Shaping a Minibinder Against GrpE

A methionine lies among leucines and glycines on a largely helical surface of GrpE, the nucleotide exchange factor of Pseudomonas syringae. This surface, bordered by charged residues, is the site for a 70-residue minibinder with two helices.

Target sequence: MMLRERAEIENQRKRLQRDLEQARKFANERVLGDLLAVADALGRGLAVANADAASLRAGMELTLKELERVMQAHGLSAIEPVGQPFDAERHQAMSLVDAPGQAPNTVVAVLQKGYLLNERLLRPALVTVARAAGA

Starting binder: SNDDFIKKILPLLKRIAPFATAGVKKLKAKLASSSSSSSDSDSSESISELLDIAKEVQGLLKKIMKRLFS

Folding the sequences together gives this model.
Amino acid sequence: MMLRERAEIENQRKRLQRDLEQARKFANERVLGDLLAVADALGRGLAVANADAASLRAGMELTLKELERVMQAHGLSAIEPVGQPFDAERHQAMSLVDAPGQAPNTVVAVLQKGYLLNERLLRPALVTVARAAGA
Amino acid sequence: SNDDFIKKILPLLKRIAPFATAGVKKLKAKLASSSSSSSDSDSSESISELLDIAKEVQGLLKKIMKRLFS
Repeated sequence: MMLRERAEIENQRKRLQRDLEQARKFANERVLGDLLAVADALGRGLAVANADAASLRAGMELTLKELERVMQAHGLSAIEPVGQPFDAERHQAMSLVDAPGQAPNTVVAVLQKGYLLNERLLRPALVTVARAAGA
Repeated sequence: SNDDFIKKILPLLKRIAPFATAGVKKLKAKLASSSSSSSDSDSSESISELLDIAKEVQGLLKKIMKRLFS
């Protein structure tokens, strides 16, 4: 008789423990998502070649490194699948490109990094994918 | 917790905000001093692009700060 009630309470405790762990894993999801836009902007700045802006570029690089460190410490991991097969679960193909020497459906370039928060996809990587050769 | 995350992100935001402000001011001065050179038009365009990106970073940081304290 009493064994049934103890089992029910223990099952409830296990479920609550799992719910709390999930809440902790994703507590900062909204702010971490906003920081992705900052990382993207800094990355675009670093792609701009300009010798006269060397100190600004150095500041952008330092800032991006610190931001990436904080994001990783809070469960973000980047998806940069250059050279990997296209994965519709984690990538979004923006265009097909001619890429001699690459297998069809291989990611050629990453236009925007994707991100996972722990195991959850926050956004896919935006990529270009190798077109099948006209063979 | 939320407090631990804010304690770690706050120093980063304090570092980014002055960088964006100082970067904008410095680039505006460079654009003003180099406007007479036509052979440096690619440099001027890239400085203008960097200025736009720095302003974008400032705006994003303001939005994030507003969200953190709303």

All structures here are models, and computation alone, without any measurement, decides whether a mutation strengthens binding, weakens it or leaves it alone. Each design is made from the template, meaning the best binder so far, and every mutation is in the binder.

What happens with p.Ile9Val, which shortens a first-helix side chain resting against target Leu35 and Val70? The design scores level with the template, which stays as it is. Val9 only grazes Val70, so the lost methyl group and its contacts appear to contribute little.

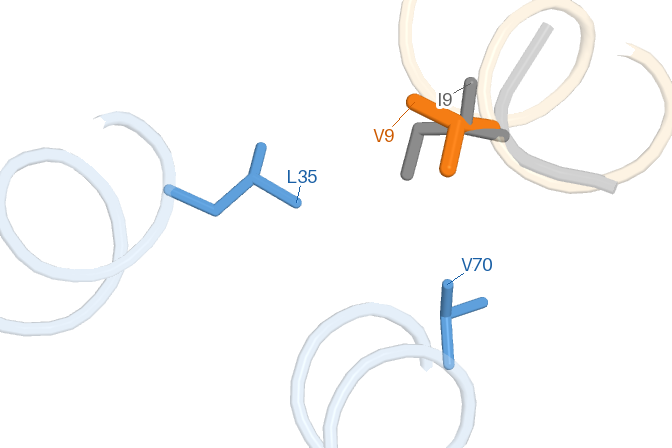
Binder p.Ile9Val near target Leu35 and Val70, with the old side chain gray, the new one orange and target residues blue. Only one of the repeated predictions is pictured each time, with dashes for its possible hydrogen bonds; the text counts only contacts that most of the models share.

How does p.Ile16Gly fare, further along the same helix, where the isoleucine meets target Thr63? It is predicted to bind more weakly and is set aside. No reliable binding arrangement emerges, but glycine removes the side chain and favors helices poorly, and either effect could be responsible.

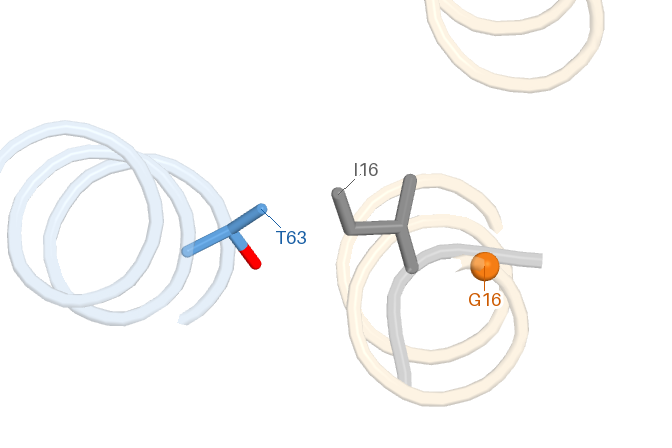
Binder p.Ile16Gly laid onto the earlier design's pose, with target Thr63.

What does p.Leu50Tyr do in the second helix, where the leucine sits against target Gly45, Val48 and Met60? The result is a predicted loss. The binder's placement becomes uncertain, perhaps because a larger ring with a polar tip fits this nonpolar patch poorly.

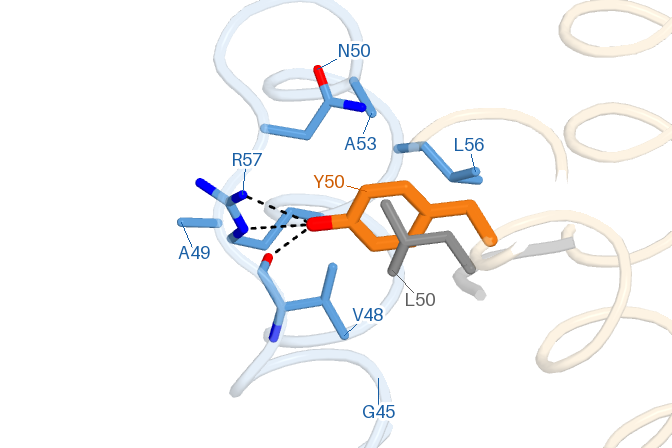
Binder p.Leu50Tyr with target Gly45, Val48, Ala49, Asn50, Ala53, Leu56 and Arg57.

What follows from p.Ser43Leu and p.Ser46Tyr, replacing two serines that hydrogen-bond to target Asn50? The pair is expected to hurt and is not kept. The new contacts cannot be read reliably. Lost serine hydrogen bonds or added bulk could explain the result, and neither mutation can be singled out.

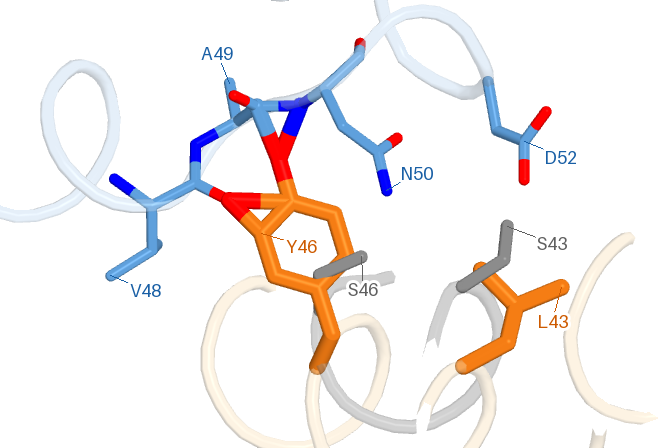
Binder p.Ser43Leu and p.Ser46Tyr with target Val48, Ala49, Asn50 and Asp52.

What about p.Gly23Trp with p.Ser46Arg, where the glycine just reaches target Leu56 and the serine hydrogen-bonds to target Asn50? This design brings a large predicted gain and becomes the template. Trp23 spreads over target Leu42, Leu56, Gly59, Met60 and Thr63, while binder Phe19 gives up its packing against Leu56, Gly59 and Met60. Arg46 lies along target Val48, Ala49 and Asn50. Target Gly59, having no side chain, plausibly leaves a hollow for the broad indole ring, although this comparison cannot divide the credit between the mutations.

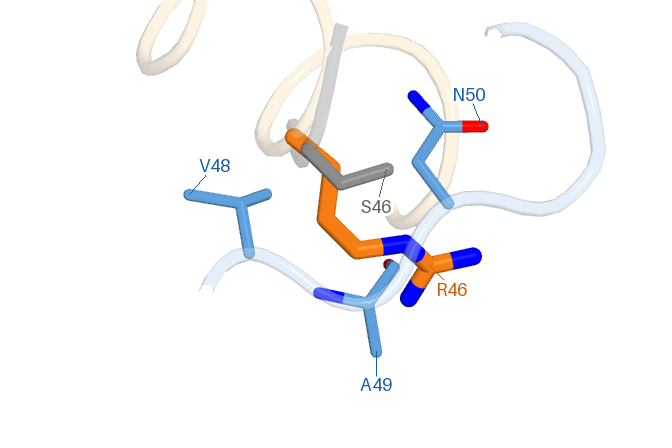
Binder p.Ser46Arg with target Val48, Ala49 and Asn50.

Does p.Ile6Leu matter, at a first-helix position that brushes target Asn28? Predicted binding is essentially unchanged, and Ile6 stays. The leucine finds no lasting partner on the target, suggesting that the light contact is worth little in this template.

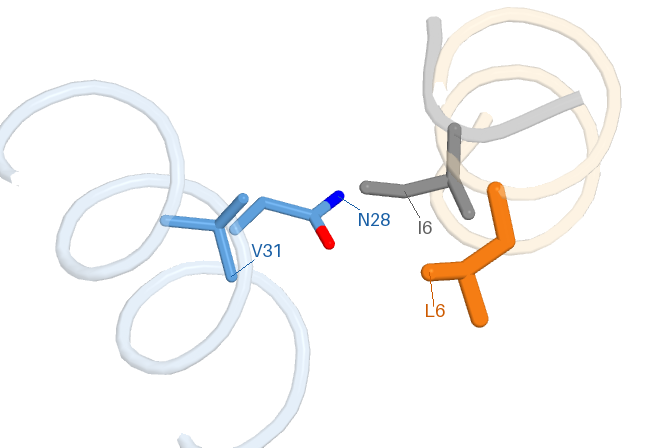
Binder p.Ile6Leu with target Asn28 and Val31.

How do p.Leu50Gln and p.Glu56Lys act together? In the template, Leu50 contacts target Gly45 and Val48, while Glu56 rests on target Ala41 and forms a salt bridge with Arg44. The design scores far below the template and has no dependable modelled position. Glutamine brings a polar group to a nonpolar patch, and lysine sets a positive charge beside arginine, so either or both may be at fault.

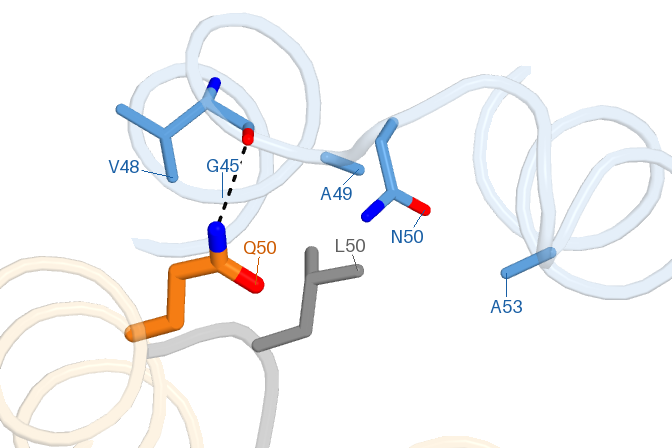
Binder p.Leu50Gln with target Gly45, Val48, Ala49, Asn50 and Ala53.

What is the effect of p.Glu49Arg with p.Leu60Pro, where the glutamate touches target Val48 and the leucine covers target Ala37 and Val38? They are predicted to destabilize the complex greatly, and its geometry is left unresolved. Proline lacks the backbone hydrogen needed for helical bonding and may distort the second helix, though the charge reversal could also contribute.

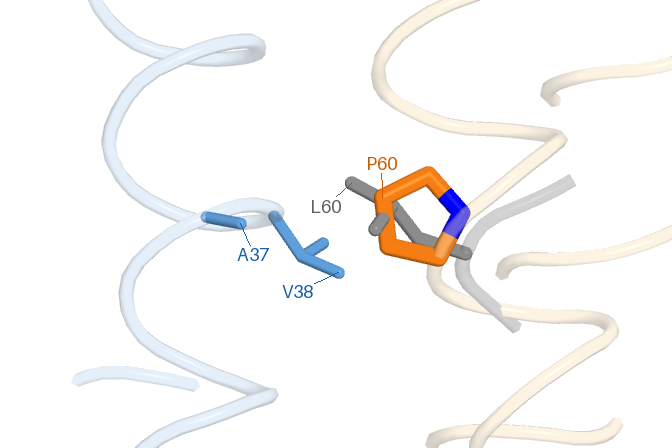
Binder p.Leu60Pro with target Ala37 and Val38.

What comes of p.Leu27Asn, a turn beyond binder Trp23, where the leucine leans on target Leu56? The design is predicted to bind much more weakly. Its contacts are uncertain, but a short polar amide is probably a poor substitute in a contact between two leucines.

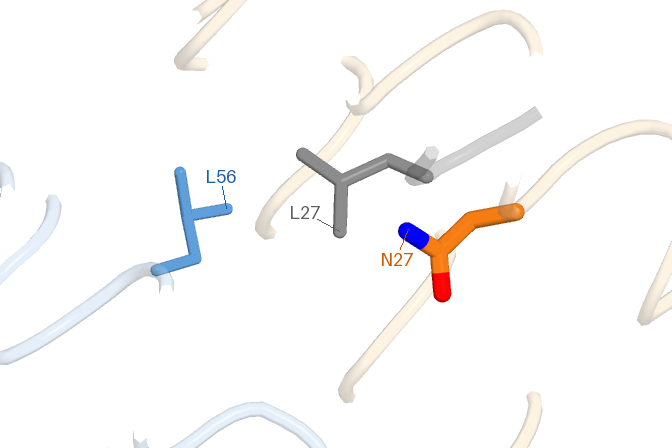
Binder p.Leu27Asn with target Leu56.

How does the complex respond to p.Asp4Glu, lengthening an acidic side chain that skims target His74? The prediction is neutral, and the template keeps Asp4. Glutamate makes the same marginal contact with the same charge, which likely explains the tie.

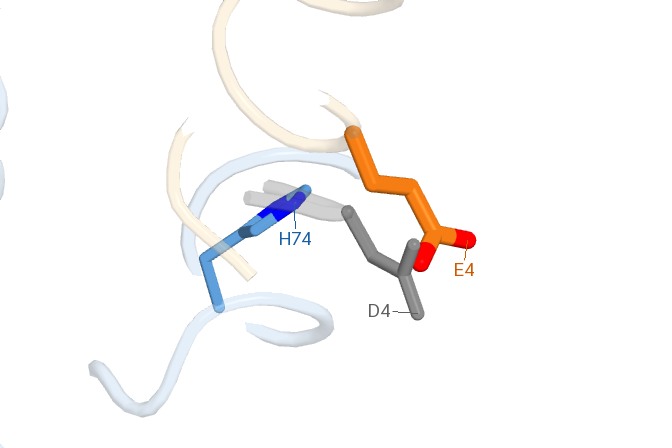
Binder p.Asp4Glu with target His74.

Where do p.Arg46Met and p.Arg67Glu lead? Binder Arg46 runs along target Val48, Ala49 and Asn50, while Arg67 forms a salt bridge with target Asp34 and touches the similarly charged Arg30. The pair gives a large predicted loss, with no trustworthy placement. Any relief of repulsion near Arg30 may be outweighed by new repulsion from Asp34, but the methionine's share is unknown.

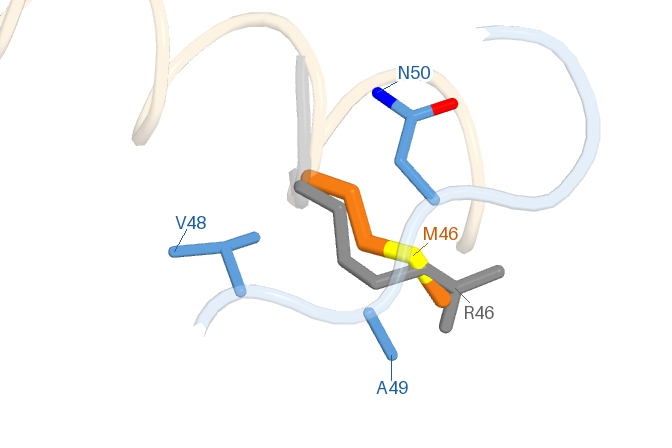
Binder p.Arg46Met with target Val48, Ala49 and Asn50.

What does p.Trp23Tyr change, exchanging the aromatic ring that covers target Leu42, Leu56, Gly59, Met60 and Thr63? It scores far below the template, so tryptophan stays. Tyrosine reaches only target Ala53 and Leu56. Binder Phe19 regains target Leu56, but Leu27 loses it, Lys30 loses its hydrogen bond to the backbone of target Asp52, and Glu56 leaves target Ala41. This single mutation suggests that the indole's size and shape matter, both locally and for seating the rest of the binder.

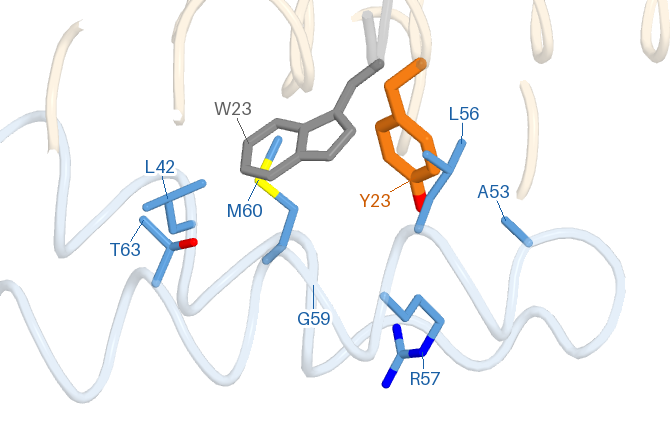
Binder p.Trp23Tyr with target Leu42, Ala53, Leu56, Arg57, Gly59, Met60 and Thr63.

How does p.Leu27Pro compare with the template, whose leucine contacts target Leu56? It is expected to hurt badly, and the model cannot settle on an arrangement. Proline may disturb the first helix. Since asparagine also fares poorly here, losing the leucine contact is a plausible shared cause.

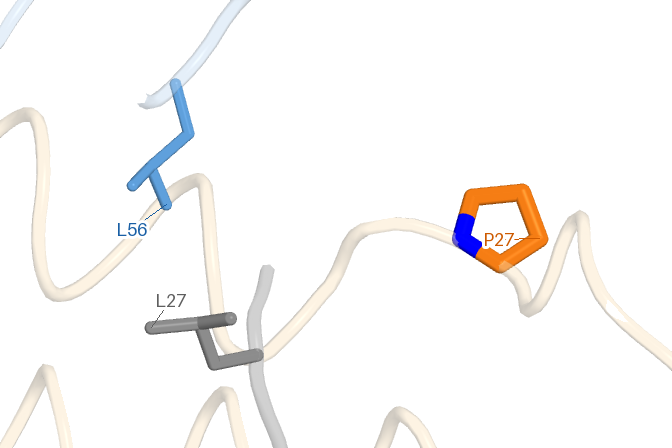
Binder p.Leu27Pro laid onto the earlier design's pose, with target Leu56.

What results from p.Ile64Trp, where the second helix meets target Asp34 and Leu35? Predicted binding falls sharply, and Ile64 is retained. With no reliable structure to inspect, crowding is only an inference: an indole may need more room than this spot offers.

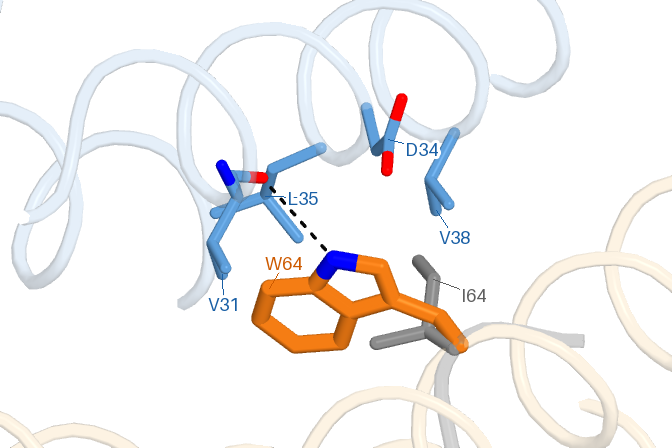
Binder p.Ile64Trp with target Val31, Asp34, Leu35 and Val38.

What happens with p.Ala22Ser, next to binder Trp23, at a position with no persistent target contact? The design is predicted to bind more tightly and becomes the template. Ser22 also stays clear of the target. Farther away, binder Asp3 gains a salt bridge with target Arg24, Phe5 meets target Met71, and Ile6 settles against target Asn28. The contacts do not explain how serine brings this about.

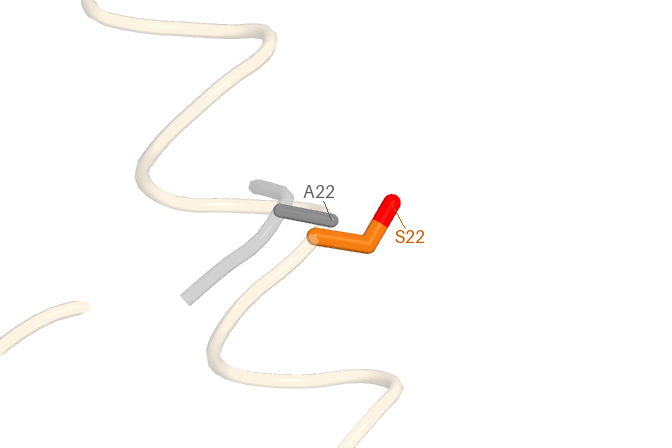
Binder p.Ala22Ser, with no target residue close enough to be drawn.

How does p.Glu56Trp perform in place of the glutamate that touches target Ala41 and pairs with Arg44? It is predicted to destabilize the complex severely. The bound geometry is unclear, but tryptophan cannot form the salt bridge. The earlier design carrying lysine here is also consistent with a preference for negative charge.

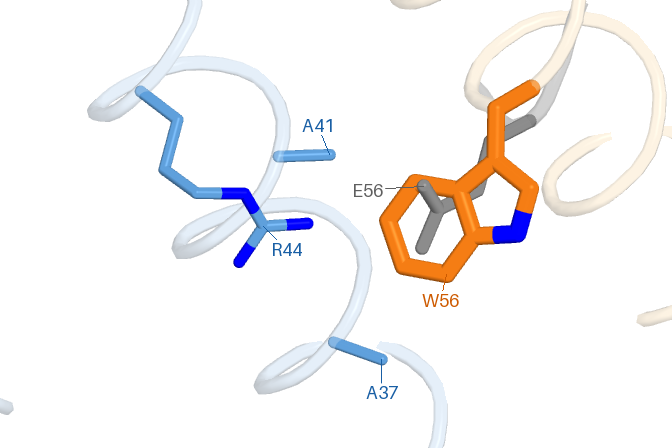
Binder p.Glu56Trp with target Ala37, Ala41 and Arg44.

What about p.Phe19Asn, replacing a ring that now only brushes target Thr63? The design scores about even with the template, and Phe19 stays. Asparagine keeps the faint contact, while the distant salt bridge from binder Asp3 to target Arg24 disappears. With Trp23 occupying its former patch, the phenylalanine seems dispensable.

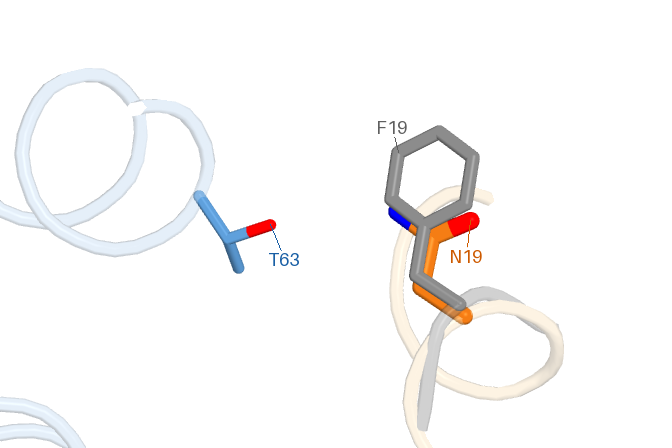
Binder p.Phe19Asn with target Thr63.

What does p.Phe5Trp do in combination with p.Glu56Trp? Binder Phe5 nestles among target Leu32, Leu35, Met71, His74 and Leu76, and Glu56 engages target Ala41 and Arg44. The outcome is a large predicted loss. Trp5 retains only Leu32 and His74, and Trp56 scarcely reaches Ala41 and Arg44. Binder Asp3, Ile6 and Leu60 also lose contacts with target Arg24, Val31 and Asp34, respectively. Because p.Glu56Trp alone gives a large predicted loss, the effect of p.Phe5Trp remains open.

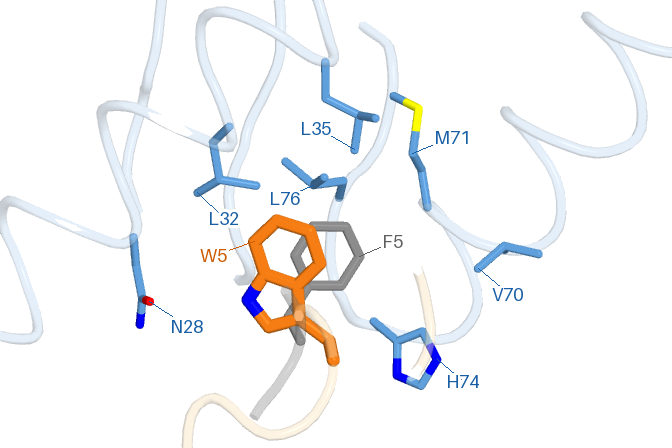
Binder p.Phe5Trp with target Asn28, Leu32, Leu35, Val70, Met71, His74 and Leu76.

The best design overall carries p.Ala22Ser, p.Gly23Trp and p.Ser46Arg. It is predicted to bind far more tightly than the starting binder, and its interface is modelled with confidence.

Final binder: SNDDFIKKILPLLKRIAPFATSWVKKLKAKLASSSSSSSDSDSSERISELLDIAKEVQGLLKKIMKRLFS

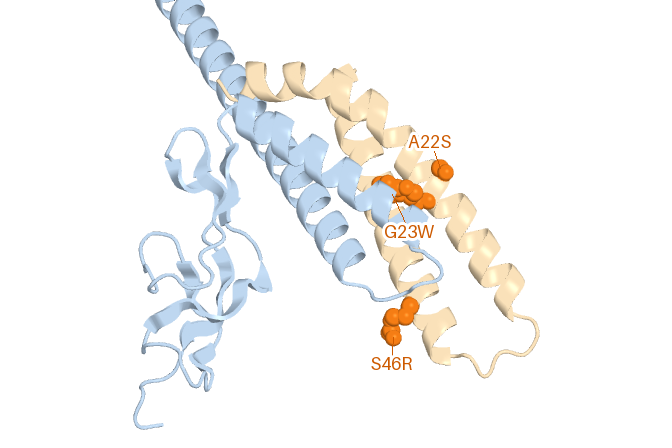
The whole final complex, with the target pale blue, the binder pale orange and side chains that differ from the start as orange spheres.

The predictions favor a binder that covers GrpE's nonpolar surface with closely fitted side chains. The clearest preference is tryptophan at binder position 23, over target Gly59 and Met60 and their neighbors. Aliphatic residues support it: Leu27 against target Leu56, Leu50 against target Gly45 and Val48, and Ile64 against target Leu35. Binder Phe5 and Leu60 extend the modelled interface, though neither is tested alone.

Among polar binder residues, the predictions favor glutamate at 56, opposite target Arg44, and serine at 22, for reasons that remain unclear. Arginines at 46 and 67 are worth keeping, on the weaker evidence of paired mutations. Positions 4, 6 and 9 tolerate the conservative changes tried, and 19 accepts asparagine with Trp23 present. The predictions argue against tyrosine at 23, large aromatic rings at 50, 56 or 64, a short polar residue at 27, glycine at 16, and proline within the contacting helices.